User: A leucine on a target helix, with binder side chains gathered around it, marks this site on the HTH-type transcriptional repressor DasR from Lactobacillus helveticus.

The target sequence is: MEGEGKEISTKNISLKLCKPEKEIALQLNLTPNDQAYELIRLRLADGKPLVYNRTYLPEKIFSNLILEDLNQGTLYGILKKKYHQISVLAFEDVQAVNLTKEEANLLHVKENTASLKINRKAINDKNIPIEFTQALARGDKFVYRSKQYNE

The starting 92-residue minibinder is: GNMTTEEIRAELEKVKAENEALAEEMAATEIKGEYTDEQRALLEKSIGLWIRGVRLYLELKKIGGAPPELREEIIANIEENQAVREAFYKKQ

How do they meet?

Advisor: That leucine is the target's Leu26, contacted by Gln82, Arg85, Glu86 and Tyr89 on binder helix 3. Binder helix 2 covers the target's strand residues Leu89 and Ile123 and loop residues Asn29, Asn127 and Pro129. All structures and outcomes here come from computational prediction, with no assay behind them.

User: Does arginine 85 to leucine strengthen the binder's predicted binding?

Advisor: No, predicted binding gets far weaker. The arginine lies against target Leu26 and hydrogen bonds to target Asn29. Leucine's side chain cannot make that bond, which may be why the candidate has no reliable placement.

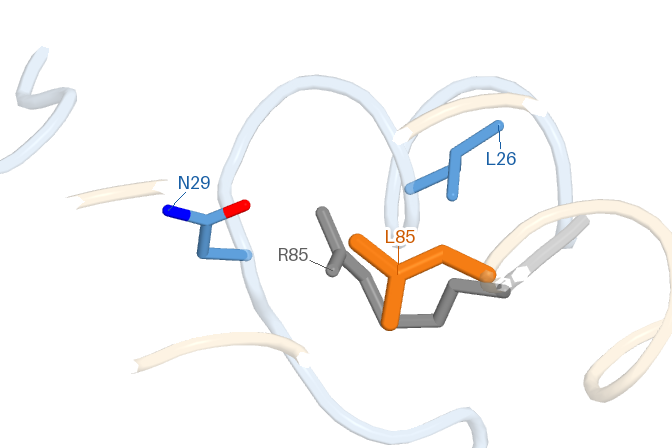
Arginine 85 to leucine is overlaid on the earlier pose, with the old side chain gray, the new one orange and target Leu26 and Asn29 blue. Dashes in these pictures mark polar contacts in a single prediction; the discussion ignores those that don't recur across predictions.

User: Would asparagine 81 to methionine with arginine 85 to glutamine be expected to bind weaker or stronger than the current lead?

Advisor: Far weaker, the prediction says, with no settled pose. Binder Asn81 has no steady contact to lose, and glutamine may be too short to replace the arginine at target Asn29, though neither substitution is isolated.

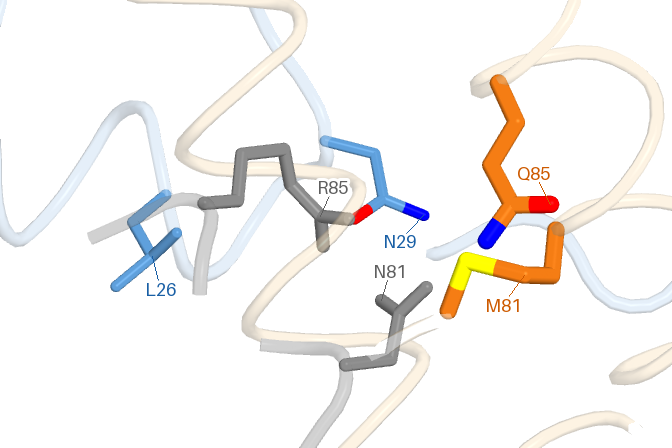
Arginine 85 to glutamine and asparagine 81 to methionine are overlaid on the earlier pose by target Leu26 and Asn29.

User: How does tyrosine 89 to phenylalanine alter recognition of the target?

Advisor: Modelled recognition worsens greatly, and docking becomes uncertain. The tyrosine touches target Leu26 and Pro32 and hydrogen bonds to the backbone of target Leu30. Phenylalanine lacks only the hydroxyl, suggesting that the starting interface depends on that group.

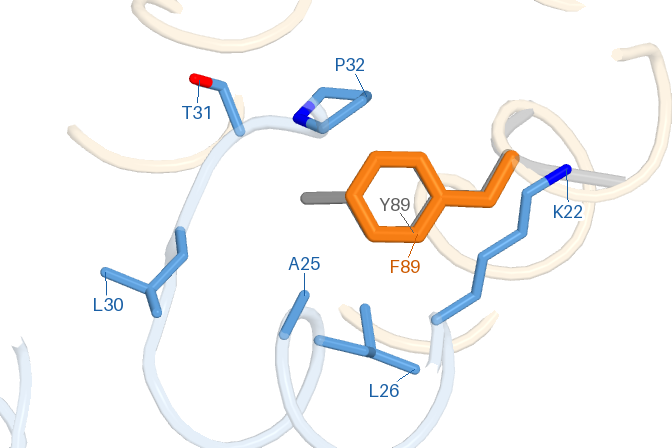
Tyrosine 89 to phenylalanine appears with target Lys22, Leu26, Leu30 and Pro32.

User: What is glutamine 82 to asparagine with arginine 85 to leucine likely to do to binding?

Advisor: It is predicted to diminish it sharply, leaving no dependable pose. Binder Gln82 touches target Leu26 and hydrogen bonds to target Lys121. Asparagine has less reach, but the leucine is already damaging alone and could explain the result.

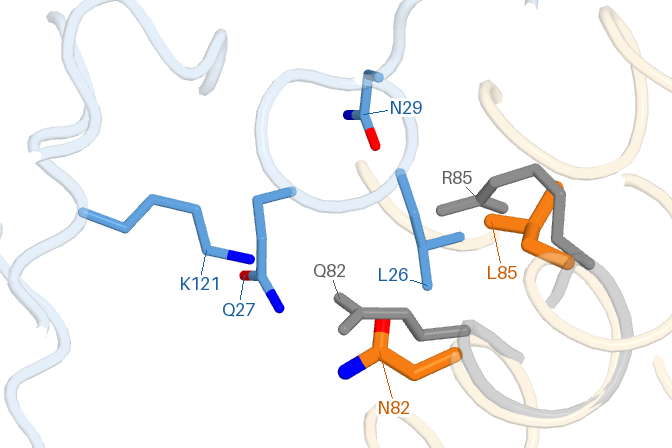
Glutamine 82 to asparagine and arginine 85 to leucine are overlaid on the earlier pose by target Leu26, Asn29 and Lys121.

User: Is the candidate with tyrosine 35 to phenylalanine and glycine 65 to leucine a stronger or weaker predicted binder?

Advisor: Weaker, as computed, and its placement is unclear. Both positions lie in binder loops, where Tyr35 rests on target Pro32 and Gly65 grazes target Glu151. Losing either the hydroxyl or glycine's flexibility could be responsible.

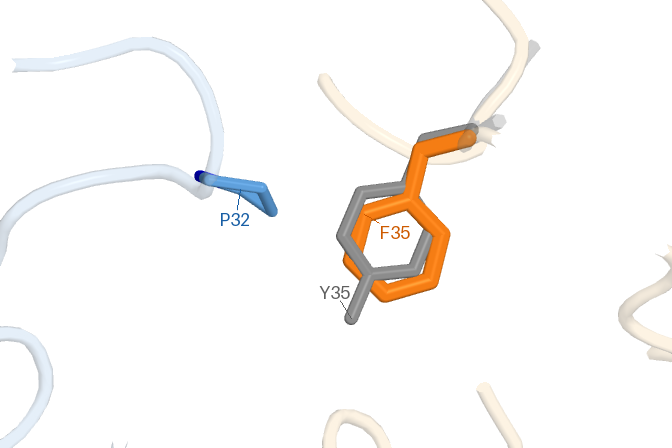
Tyrosine 35 to phenylalanine appears beside target Pro32.

User: Does tryptophan 50 to arginine with glutamine 82 to methionine strengthen predicted binding?

Advisor: No, modelled binding is much weaker, without a trustworthy pose. Trp50 on binder helix 2 covers target Ile123 and Pro129, a nonpolar patch that probably suits a ring better than a charge. The methionine's share is unknown.

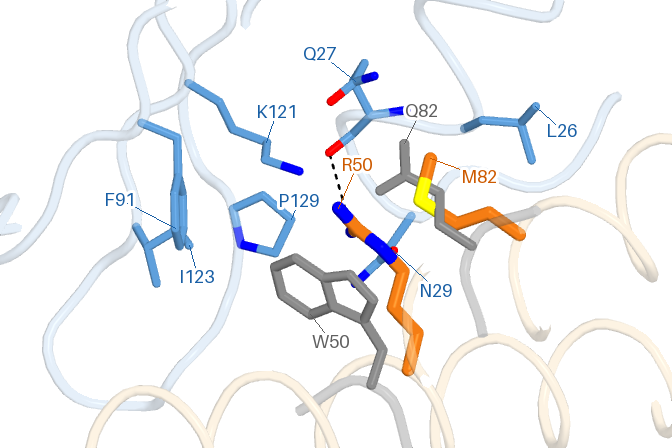
Tryptophan 50 to arginine and glutamine 82 to methionine appear with target Leu26, Lys121, Ile123 and Pro129.

User: Would glutamine 82 to serine with glutamate 86 to threonine be expected to bind weaker or stronger?

Advisor: Far weaker, by prediction, and no clear pose emerges. Both original side chains lean on target Leu26, and the shorter replacements may leave it poorly covered.

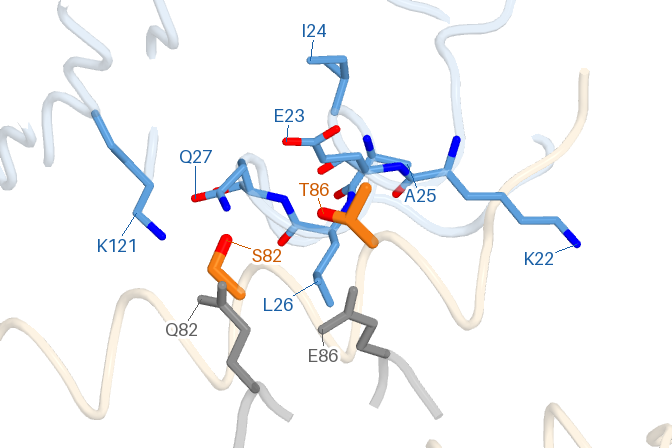
Glutamine 82 to serine and glutamate 86 to threonine are overlaid on the earlier pose by target Leu26 and Lys121.

User: How does leucine 58 to arginine alter recognition?

Advisor: Predicted recognition improves greatly, making this the current lead. The leucine, on binder helix 2, touches target Leu89. Arginine keeps that contact and adds hydrogen bonds to the target's Asp125 backbone and Asn127. Its nonpolar stem and polar tip seem to suit this meeting of strand and loop.

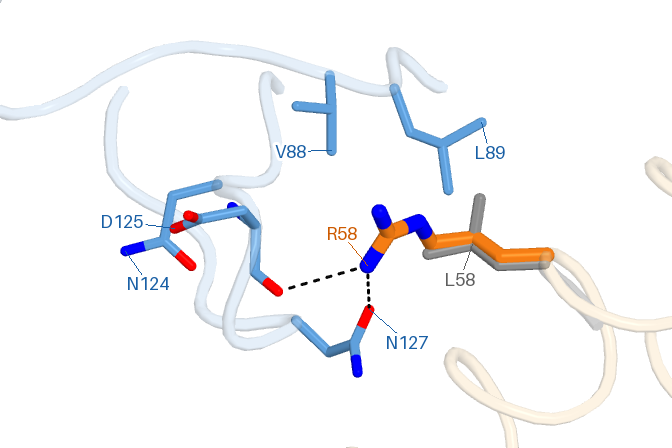
Leucine 58 to arginine appears with target Leu89, Asp125 and Asn127.

User: What is isoleucine 51 to histidine with tyrosine 89 to aspartate likely to do to binding?

Advisor: It is expected to diminish it severely. Histidine keeps the isoleucine's contact with target Asn127 and adds target Ile128. Aspartate, however, only brushes the target's Lys22 and Leu26 and gives up its Leu30 and Pro32, while binder Arg85 also leaves Leu26. A short, charged residue on that nonpolar surface is the likelier cause.

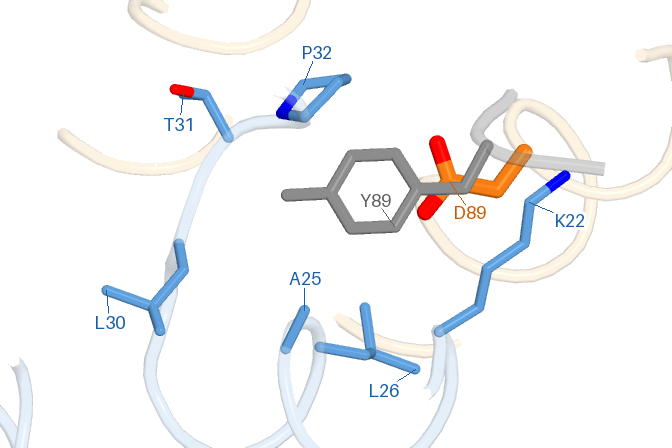
Tyrosine 89 to aspartate appears with target Lys22, Leu26, Leu30 and Pro32.

User: Is the glutamate 86 to alanine candidate a stronger or weaker predicted binder than the current lead?

Advisor: Much weaker, as modelled, with no reliable docking. The glutamate rests against target Leu26, probably through the carbon stem that alanine shortens.

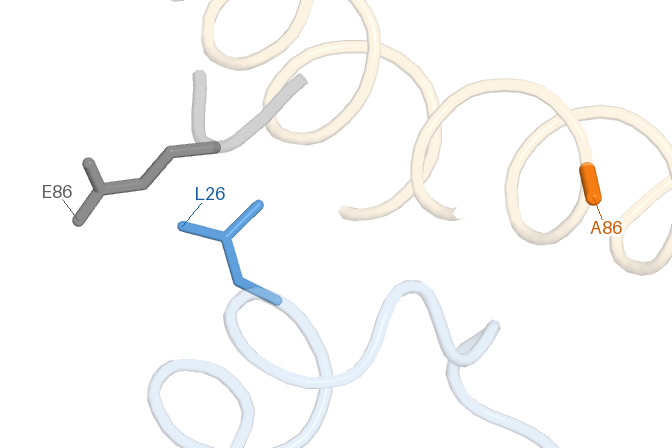
Glutamate 86 to alanine is overlaid on the earlier pose by target Leu26.

User: Does isoleucine 51 to leucine with glutamine 82 to threonine strengthen predicted binding?

Advisor: No, computed binding gets weaker. Leucine retains target Asn127 and adds target Ile128, while threonine stays on target Leu26 but loses the hydrogen bond to target Lys121. Threonine's branching may suit the helix poorly, although either substitution could be responsible.

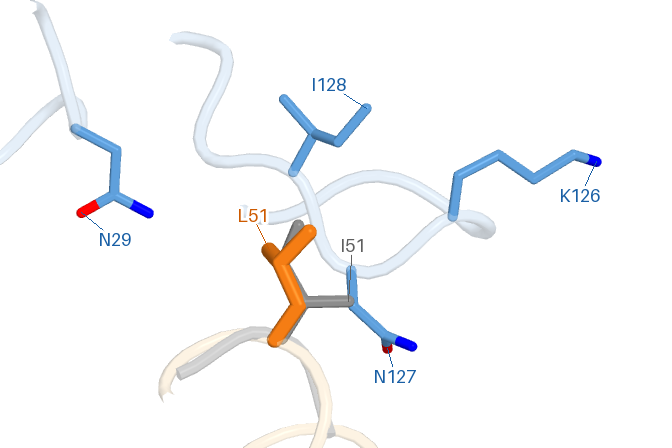
Isoleucine 51 to leucine appears with target Asn127 and Ile128.

User: Would lysine 61 to arginine with isoleucine 75 to leucine be expected to bind weaker or stronger?

Advisor: Stronger, the prediction says, and both join the current lead. On binder helix 2, position 61 trades a faint touch on target Glu151 for one on target Leu89. On helix 3, position 75 goes from no steady contact to grazing target Phe91. Such light contacts do not explain the gain.

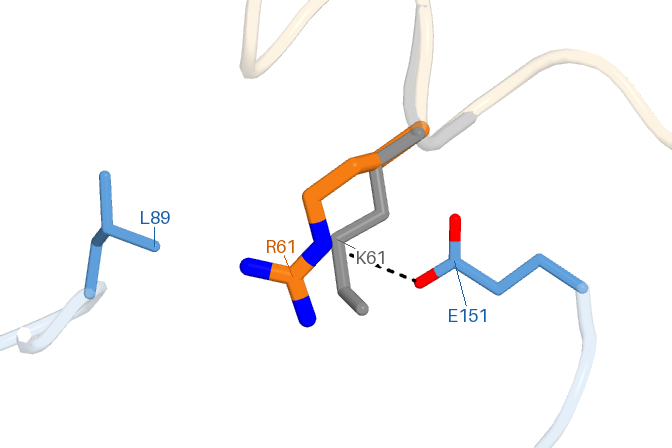
Lysine 61 to arginine appears with target Leu89 and Glu151.

User: How does arginine 40 to isoleucine with isoleucine 51 to proline alter recognition?

Advisor: Modelled recognition improves, and both helix 2 substitutions are carried forward. Binder Arg40 has no steady contact, whereas isoleucine settles on target Pro32, joined by binder Leu43. Proline keeps the contact with target Asn127, and binder Arg85 slips off target Leu26. Nonpolar cover for Pro32 plausibly helps, but the credit belongs to the pair.

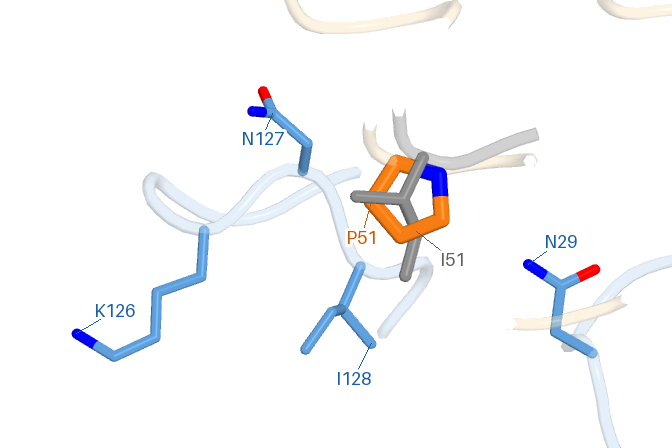
Isoleucine 51 to proline appears with target Asn127 and Ile128.

User: What is tryptophan 50 to tyrosine with arginine 58 to leucine likely to do to binding?

Advisor: Likely nothing, by prediction, so the current lead stays. Tyrosine keeps the target's Asn29, Ile123 and Pro129 but loses its Phe91 and Lys121. Leucine keeps target Leu89 but loses target Val88 and the arginine's hydrogen bonds. The contacts do not explain the tie; perhaps those bonds matter less in this design, or tyrosine compensates.

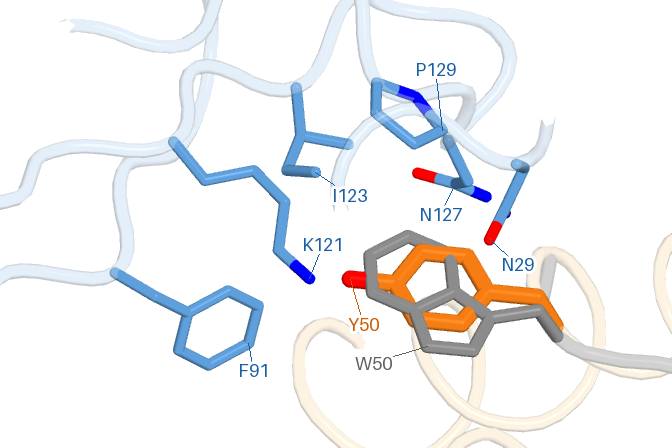
Tryptophan 50 to tyrosine appears with target Phe91, Lys121, Ile123 and Pro129.

User: Is the candidate with arginine 61 to methionine and tyrosine 89 to methionine a stronger or weaker predicted binder?

Advisor: Neither; it is predicted to be about on par and is not adopted. Binder position 61 stays marginal, now brushing target Glu151. Met89 loses the target's Pro32 and Leu30 but still lies against its Lys22 and Leu26, with a backbone hydrogen bond to Lys22. A long nonpolar side chain may suffice now that binder Ile40 and Leu43 cover Pro32.

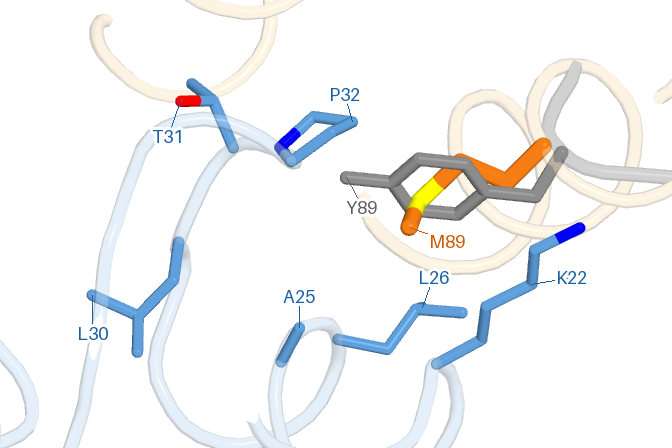
Tyrosine 89 to methionine appears with target Lys22, Leu26, Leu30 and Pro32.

User: Does isoleucine 47 to leucine with tyrosine 57 to methionine strengthen predicted binding?

Advisor: No, predicted binding gets far weaker. On binder helix 2, leucine preserves the contact with target Asn29, but methionine loses the tyrosine's hold on target Leu89. The missing ring is the likelier cause, though it is not tested alone.

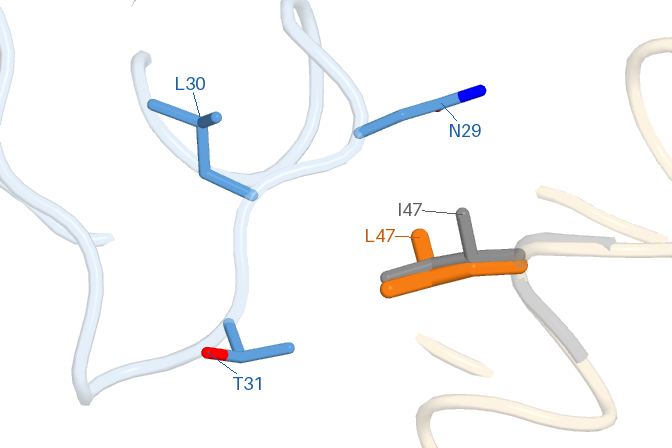
Isoleucine 47 to leucine appears with target Asn29, Leu30 and Thr31.

User: Would proline 51 to glutamate be expected to bind weaker or stronger?

Advisor: Probably neither; the predictions are roughly equal, and proline stays. Both residues touch target Asn127, although binder Tyr89 loses its packing against target Lys22. Proline itself therefore seems unnecessary here.

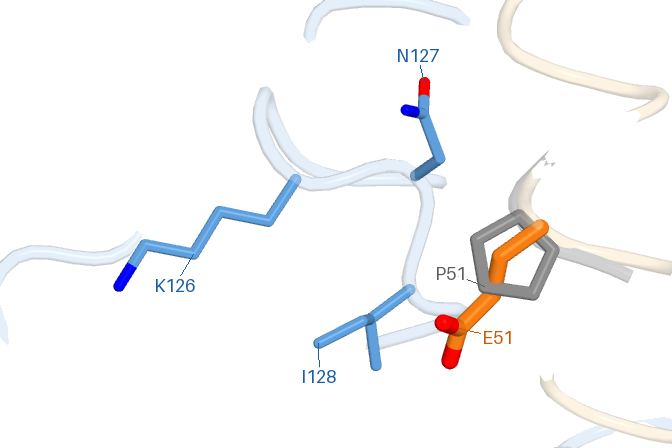
Proline 51 to glutamate appears with target Lys126, Asn127 and Ile128.

User: How does glutamine 82 to leucine alter recognition?

Advisor: Computed recognition is essentially unchanged, so glutamine stays. Leucine keeps the contact with target Leu26 without the hydrogen bond to target Lys121, suggesting that packing is enough in this design.

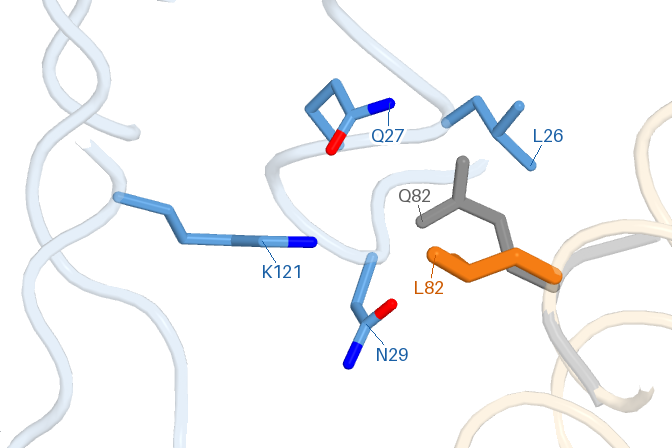
Glutamine 82 to leucine appears with target Leu26 and Lys121.

User: Which design is best overall?

Advisor: It combines leucine 58 to arginine, lysine 61 to arginine, isoleucine 75 to leucine, arginine 40 to isoleucine and isoleucine 51 to proline. Its predicted binding is far better than the start's, and its interface is modelled with confidence.

Its sequence is: GNMTTEEIRAELEKVKAENEALAEEMAATEIKGEYTDEQIALLEKSIGLWPRGVRLYRELRKIGGAPPELREEILANIEENQAVREAFYKKQ

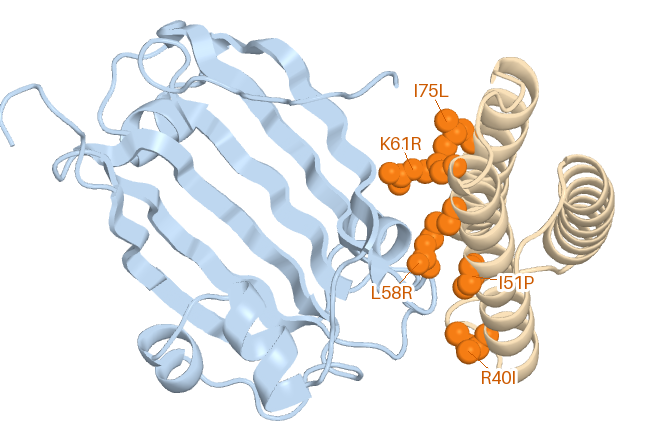
The final complex shows the target in pale blue and the binder in pale orange, with substituted side chains as orange spheres.

User: What does this target want from a binder?

Advisor: On binder helix 2, the predictions favor an aromatic ring at 50 over target Ile123 and Pro129, and tyrosine at 57 against target Leu89. Arginine at 58, reaching target Asp125 and Asn127, gives the largest predicted gain, although a later paired candidate does about as well without it. Nonpolar residues at 40 and 43 appear to suit target Pro32, while 51 accepts proline or glutamate.

On binder helix 3, they favor side chains long enough to enclose target Leu26: glutamine or leucine at 82, glutamate at 86, and tyrosine at 89, or possibly methionine once target Pro32 is otherwise covered. They also favor arginine at 85 for its hydrogen bond to target Asn29.

The predictions argue against replacing binder Arg85, trimming Glu86 or putting phenylalanine at 89 in the starting design. Paired substitutions also warn, less certainly, against short polar residues at 82, aspartate at 89, arginine at 50 and losing the ring at 57.